# Mutations in a nanobody against a cupin type-2 domain-containing protein

The target was a cupin type-2 domain-containing protein from Actinomycetota.

Target sequence: MTLVFGNLTDGLDWVQMGLDQQDNPSYFWNDGGLLKDAPVNFRATFEDHMFVTTKPIEMRRFNRNPLRVTPGFTVPRHHHNVDEMLFVLQGEYHIEHYDNDEPETVTVRPGQVFVSRAGTAYTMTAGDEGVTYIETWPRPVAELETYWHDFGWAVRR

Starting nanobody, numbered sequentially along the chain: DVQLVESGGGLVQPGGSLRLSCAASGFTSSIYAMGWFRQAPGKEREFIGAIKLSSGALFYAVSVKGRFTISRDNSKNTLYLQMNSLRPEDTAVYYCAALLPRDSNTIFFKYWGQGTLVTVSS

The predicted pose of the binder on its target:
């Protein structure tokens, strides 16, 4: 059989990002990838708030990675070396980007897409019900680089 | 009342050591993470290190890695900061902070102590 079917919003086994990697190596977020130089707050907390799936098995061949993020969790300010497109399937993602001195915020809802150009810095905060989305790139995942702009826990408040 | 109380600050010579303590009280639930911050005169508050209490995982700022060690006494809900090889630039008010599980989705510690002064000079 040459057809493979999957449902990205139902019936998937979601596993904590980074905690279940023995038989499923961290795609591009091994210690030389996403987590390299990542802010300490992200490194300490992401495993409790971000979830990935190893299925359907074809998504990475097409440079796609499905994720689920718990309510209110923020991926700190970063940029990539390649363009990225995000497709929101459930919930909302609040994107804060920094094209000038004032951040601008956009909310990405189910059926909408967000495109960040290589080098554009942004943060992502899951909405009150969390978010399920697919991140995609025009190049193989092994070529993805992430550059972090925040360096630790914020002391705001 | 939720409280974090630091102690152990004082005057120490360069190259010396100090051990700071942070006693946590009044928390009705478990603590997700505890951390140390410092603020030198005229500077912004700086992250020093933290411990994720569920796993024991430790995180340190580059400026103190290898010189400072975080540990805890699980039976007393007390966090320690062992500071070795102290330098004049380590002079600051040192703050203890705590993060609860319900706040672990944010980048901000919500509970702070009043601070303890560490002065490193000859």
């Amino acid at each position: 059989m040459t057809l493979v079917f999957g449902n990205l919003t139902d019936g998937l086994d979601w596993v904590q990002m980074g905690l279940d990697q023995q038989d499923n190596p961290s795609y591009f977020w091994n210690d030389g990838g996403l987590l390299k130089d990542a802010p300490v707050n992200f490194r300490a907390t992401f495993e409790d708030h971000m979830f990935v799936t190893t299925k359907p098995i074809e998504m990475r061949r097409f440079n796609r990675n499905p994720l689920r993020v718990t309510p209110g969790f923020t991926v700190p300010r970063h940029h990539h070396n390649v363009d990225e497109m995000l497709f929101v399937l459930q919930g909302e993602y609040h994107i804060e980007h920094y094209d000038n001195d004032e951040p601008e915020t956009v909310t990405v809802r189910p059926g909408q897409v967000f495109v960040s150009r290589a080098g554009t810095a942004y943060t992502m905060t899951a909405g009150d019900e969390g978010v399920t989305y697919i991140e995609t790139w025009p190049r193989p995942v092994a070529e993805l680089e992430t550059y972090w702009h925040d360096f630790g826990w914020a002391v705001r408040r | 009342d939720v409280q974090l109380v630091e102690s152990g600050g004082g005057l120490v010579q360069p190259g010396g050591s100090l051990r700071l303590s942070c006693a946590a009280s009044g928390f009705t639930s478990s603590i997700y993470a505890m951390g140390w911050f410092r603020q030198a005169p005229g500077k912004e508050r700086e992250f020093i290190g933290a411990i994720k209490l569920s796993s024991g995982a430790l995180f340190y700022a580059v400026s103190v890695k290898g010189r400072f060690t975080i540990s805890r006494d699980n039976s007393k809900n007390t966090l320690y900061l062992q500071m070795n090889s102290l330098r004049p630039e380590d002079t600051a008010v040192y703050y203890c902070a705590a993060l609860l599980p319900r706040d672990s989705n944010t980048i901000f510690f919500k509970y702070w102590g009043q601070g303890t002064l560490v002065t490193v000079s000859s």

Every structure and every effect on binding described here came from computational prediction, not from measurement.

## Trial 1: K52I, S104G and F108T

The verdict on K52I, S104G and F108T was a large predicted loss of binding, with no reliable placement on the target. In the starting design, Lys52 in CDR2 formed a salt bridge with target Asp48 and a hydrogen bond to the backbone of target Ala44. In CDR3, Ser104 hydrogen-bonded to target His49, and Phe108 lay against target Ala154 and Arg156. Isoleucine and glycine cannot supply those polar side-chain bonds, which may explain the loss. The start remained the incumbent, the best design so far.

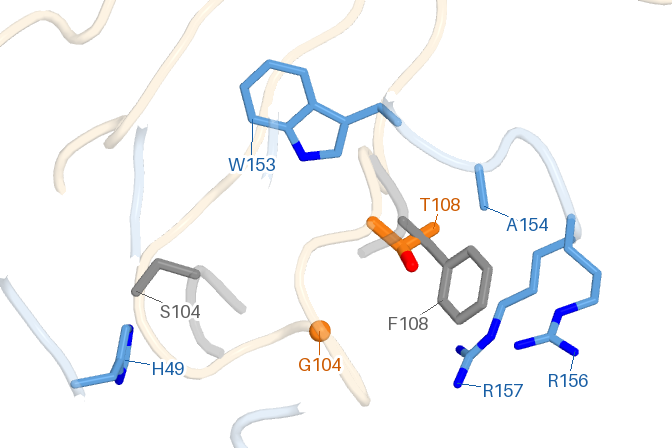
F108T and S104G are laid onto the incumbent's pose near target His49, Ala154 and Arg156, with old side chains gray, new ones orange and target residues blue. The close-ups each come from a single predicted structure, whose polar contacts are dashed; the text follows the consensus of the predictions, so the two can differ.

## Trial 2: L99F

When L99F was modeled, the complex was greatly destabilized, and the mutation was dropped. Leu99 in CDR3 had only grazed target Trp153, yet the phenylalanine variant had no dependable binding geometry. So slight a contact did not explain the loss, though a rigid ring may have needed more room than the site offered.

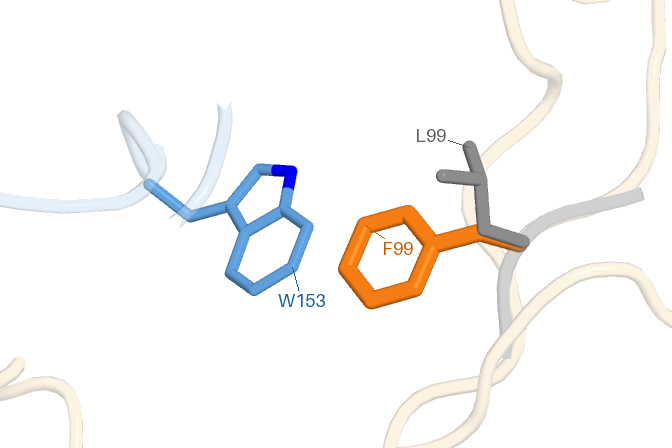
L99F is laid onto the incumbent's pose beside target Trp153.

## Trial 3: F59S and I107Y

The F59S/I107Y mutant looked like a large step backward in the prediction and was discarded. Phe59 in CDR2 had rested on the target's helical residues Val40, Arg43 and Ala44. Ile107 in CDR3 had touched target Asn41 and Ala154, sharing a backbone hydrogen bond with the latter. The mutant could not be placed with confidence. Serine may have covered too little of the helix, or tyrosine may have crowded the loop.

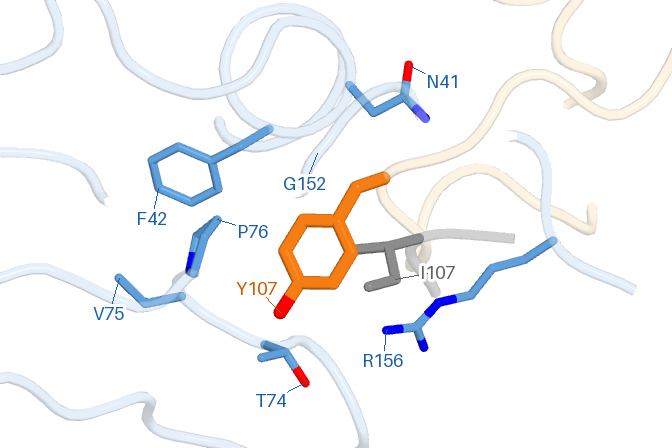
I107Y is shown with target residues including Asn41, Phe42, Thr74 and Arg156.

## Trial 4: Y32V and L99F

Y32V with L99F was predicted to be strongly destabilizing for binding, so the incumbent stood. Tyr32 in CDR1 had packed against target Thr45 and Asp48 and hydrogen-bonded to the aspartate, a bond valine's side chain cannot make. No trustworthy complex emerged, but L99F had already had that effect alone, so the cost of Y32V remained unknown.

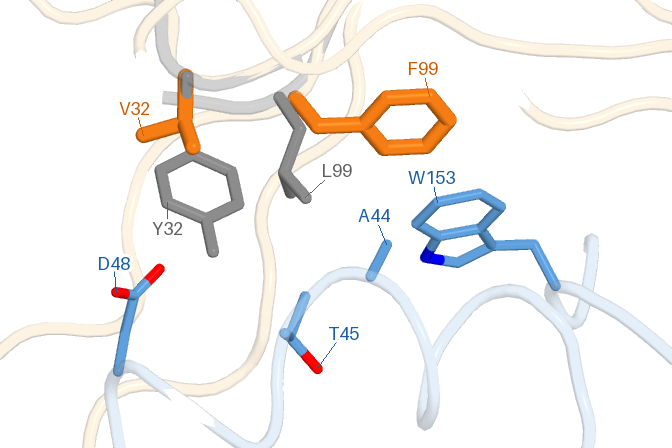
Y32V and L99F are overlaid on the incumbent's pose near target Thr45, Asp48 and Trp153.

## Trial 5: F59Y, N105Q and I107G

When F59Y, N105Q and I107G were modeled, the complex was stabilized, and this variant became the incumbent. Binder Tyr59 kept the ring's contacts with target Val40, Arg43 and Ala44. In CDR3, Asn105 had touched target Gly72 and Phe73, whereas Gln105 touched only Phe73. Binder Gly107 gave up isoleucine's contacts with target Asn41 and Ala154 and made a backbone hydrogen bond to target Trp153. Glycine's flexibility may have let the loop settle differently, although the gain could not be assigned to any one mutation.

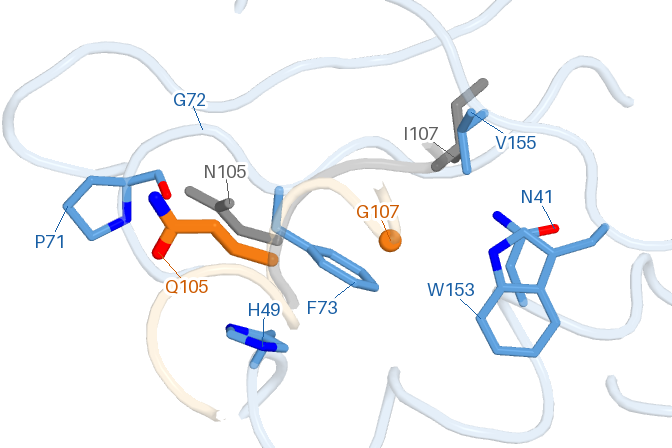
N105Q and I107G are shown with target residues including Asn41, Gly72, Phe73 and Trp153.

## Trial 6: S104Q and F109L

The S104Q/F109L mutant looked like a major setback for predicted binding and was not kept. Binder Ser104 had bonded to target His49, and Phe109 in CDR3 had leaned on target Trp153. The mutant's position was too uncertain to assign new contacts. Glutamine may have been too long to replace serine's bond, and leucine offers a tryptophan less flat surface than phenylalanine does.

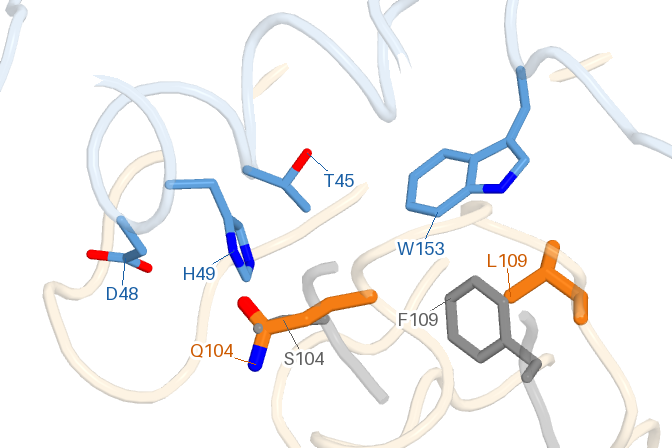
S104Q and F109L are shown with target Thr45, Asp48, His49 and Trp153.

## Trial 7: Y59V, S104T and F108L

For Y59V, S104T and F108L, the computed verdict was severe destabilization, leaving the incumbent in place. Binder Tyr59 had covered target Val40, Arg43 and Ala44, Ser104 had bonded to target His49, and Phe108 now lay against target Arg157. The variant found no convincing orientation. Since threonine retains a hydroxyl, the loss of two aromatic rings was a plausible cause, though threonine's extra methyl group could also have interfered.

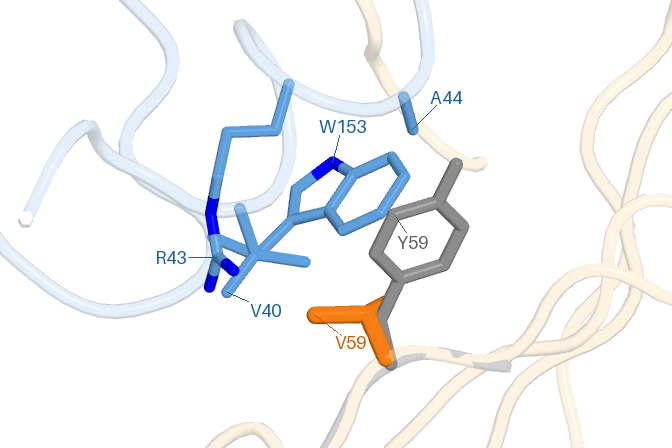
Y59V is laid onto the incumbent's pose near target Val40, Arg43, Ala44 and Trp153.

## Trial 8: L99P, Q105V and F109W

When L99P, Q105V and F109W were modeled, the complex was badly destabilized, and all three were set aside. Binder Leu99 and Phe109 had met target Trp153, the former only faintly, and Gln105 had touched target Phe73. No reliable arrangement replaced these contacts. Proline could have distorted the base of CDR3, valine could have lacked reach, or tryptophan could have been too bulky.

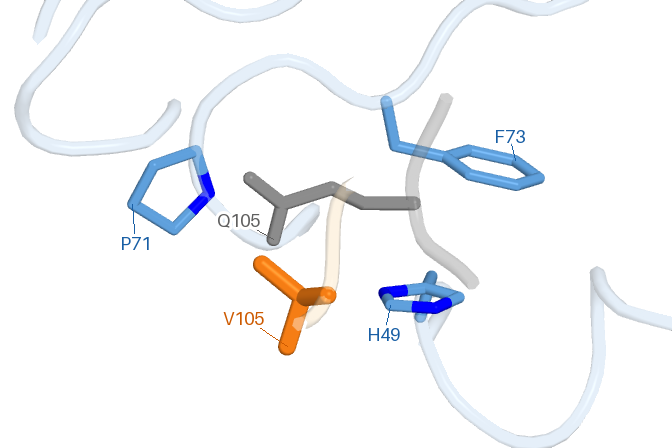
Q105V is overlaid on the incumbent's pose near target His49, Pro71 and Phe73.

## Trial 9: K52Q, T106H and G107A

The K52Q/T106H/G107A mutant looked far weaker than the incumbent in the prediction and was dropped. Binder Lys52 had engaged target Ala44 and Asp48, Gly107 had bonded to target Trp153, and Thr106 in CDR3 had no consistent partner. The mutant's placement was unresolved. Neutral glutamine cannot form lysine's salt bridge, a possible cause, but the two CDR3 mutations may also have reshaped the loop.

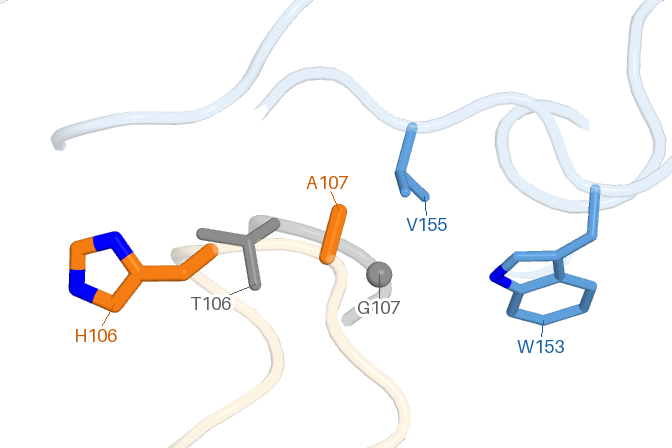
G107A and T106H are laid onto the incumbent's pose near target Trp153 and Val155.

## Trial 10: A57R and F108K

The predicted verdict on A57R with F108K was stronger binding, and both were carried forward. Ala57 in CDR2 had made no lasting contact, whereas Arg57 reached target Glu47 to form a salt bridge. Binder Lys108 lost phenylalanine's contact with target Arg157 and gained no steady replacement. The new charge pair on the acidic helix seemed the likelier source of the gain, but neither mutation was tried alone.

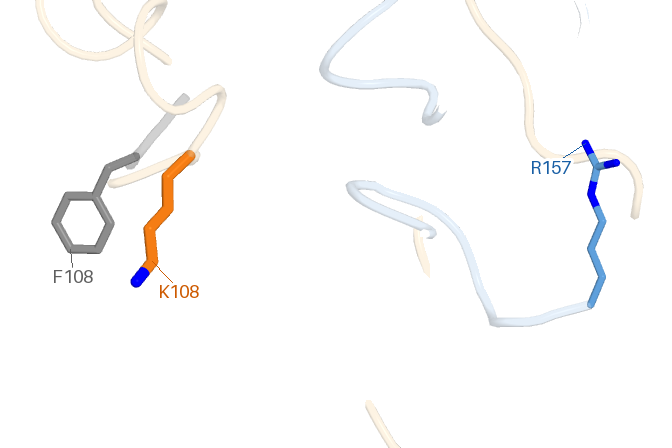
F108K is shown with target Arg157.

## Trial 11: Y59F, L99I and Q105K

When Y59F, L99I and Q105K were modeled, the complex was essentially unaffected, so the incumbent was retained. Binder Phe59 covered the same three helical residues as tyrosine, suggesting that the ring mattered more than the hydroxyl. Binder Ile99 packed against target Trp153, as Leu99 by now did. Binder Lys105 touched target Gly72 and Phe73, where Gln105 in this incumbent touched only Gly72. The largely preserved contacts were consistent with the neutral result.

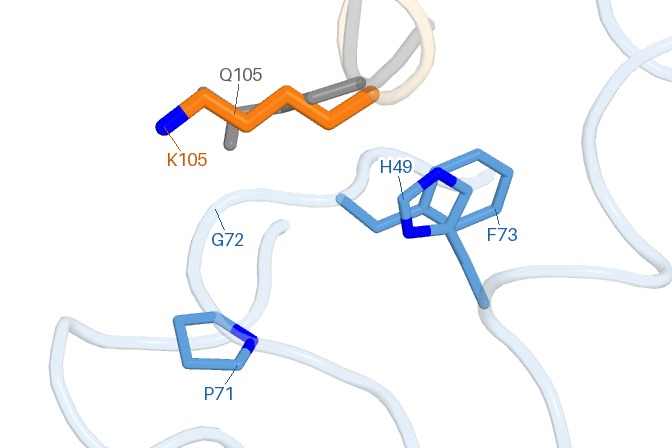
Q105K is shown with target His49, Pro71, Gly72 and Phe73.

## Trial 12: G107I and F109L

The G107I/F109L mutant looked like a long step backward in modeled binding and was rejected. Both binder positions had engaged target Trp153, Gly107 through its backbone and Phe109 through packing, and the mutant had no well-defined bound position. Isoleucine at 107 had been accommodated in the starting design, while F109L had also featured in the loss in trial 6. Suspicion therefore fell on F109L, without proof.

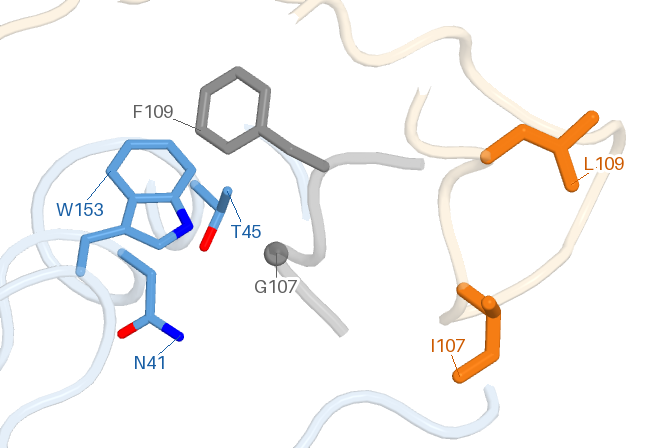
G107I and F109L are overlaid on the incumbent's pose near target Asn41, Thr45 and Trp153.

## Trial 13: Y32F and S104G

Y32F with S104G was computed to be strongly destabilizing for binding, and the incumbent stayed. Each mutation removed a hydroxyl: binder Tyr32 had hydrogen-bonded to target Asp48, and Ser104 to target His49. Although the ring at 32 survived, no credible complex was obtained. At least one of these bonds was probably important, unless glycine simply made CDR3 too mobile.

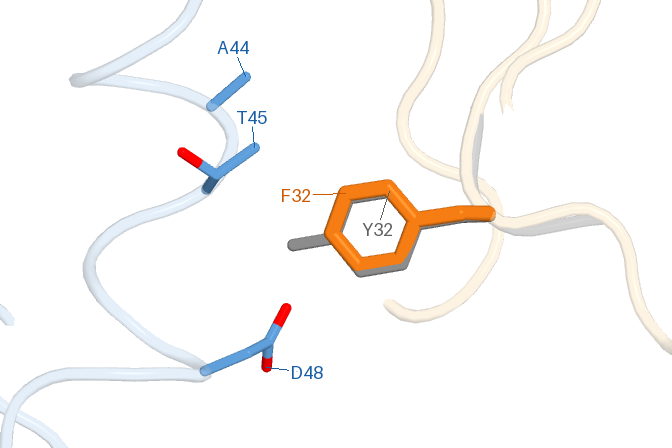
Y32F is laid onto the incumbent's pose near target Ala44, Thr45 and Asp48.

## Trial 14: G107T

When G107T was modeled, the complex was stabilized, giving a new incumbent. Binder Thr107 kept glycine's backbone hydrogen bond to target Trp153, added a hydrogen bond to target Asn41, and nestled against target Asn41, Thr45 and Trp153. Here the gain belonged to a single mutation. Threonine's compact side chain, with both a hydroxyl and a methyl group, apparently suited this partly polar site.

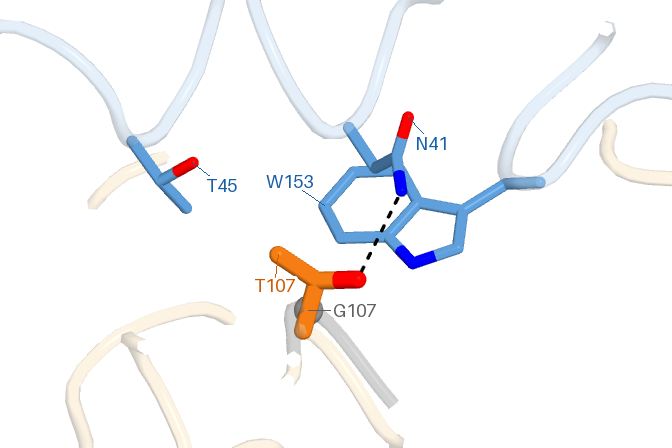
G107T is shown with target Asn41, Thr45 and Trp153.

## Trial 15: Y32K, K52N and Q105F

The Y32K/K52N/Q105F mutant looked much worse in predicted binding and was not adopted. Binder Lys52 had by now bridged both Glu47 and Asp48 of the target, Tyr32 had engaged target Thr45 and Asp48, and Gln105 had touched target Phe73. The mutant could not be positioned reliably. Replacing both partners of Asp48 was a plausible cause, and the effect of Q105F could not be separated.

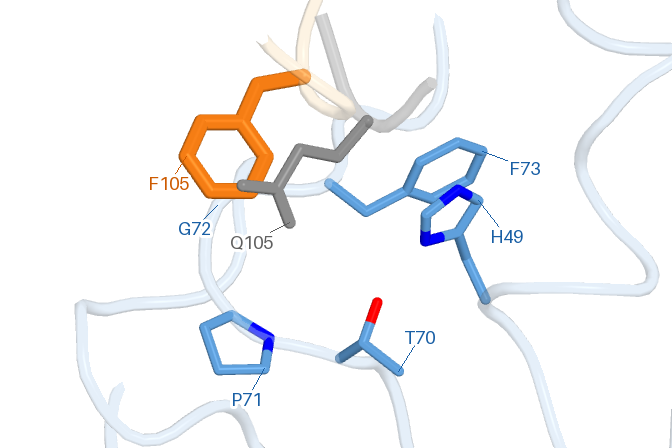
Q105F is shown with target residues including His49, Pro71, Gly72 and Phe73.

## The final design

The best design was the variant from trial 14, carrying A57R, F59Y, N105Q, I107T and F108K relative to the start. Its predicted binding was far better than the start's, and its interface was modeled with moderate confidence.

Final sequence: DVQLVESGGGLVQPGGSLRLSCAASGFTSSIYAMGWFRQAPGKEREFIGAIKLSSGRLYYAVSVKGRFTISRDNSKNTLYLQMNSLRPEDTAVYYCAALLPRDSQTTKFKYWGQGTLVTVSS

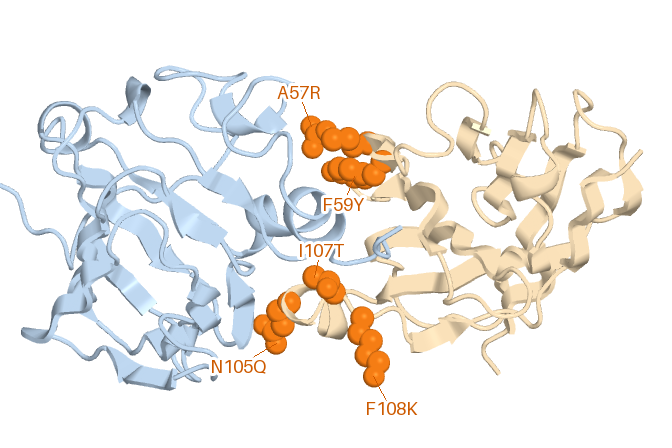
The final complex is shown with the target pale blue, the binder pale orange and the side chains that differ from the start as orange spheres.

## What the predictions favored

Along the target's helical stretch from Val40 to His49, the predictions favored positive charge at binder positions 52 and 57, facing the acidic pair Glu47 and Asp48. They also favored an aromatic ring at 59, with Tyr32 and Ser104 as hydrogen-bond partners for target Asp48 and His49. Around target Trp153, they favored leucine or isoleucine at binder position 99, threonine at 107 and phenylalanine at 109. Position 105 accommodated asparagine, glutamine or lysine, and 108 needed no steady contact.

The clearest thing to avoid was phenylalanine at 99. Variants that replaced Tyr32, Lys52, Ser104 or Phe109, or removed the ring at 59, all fared far worse in prediction, but those mutations always came with others, so each individual warning was less certain.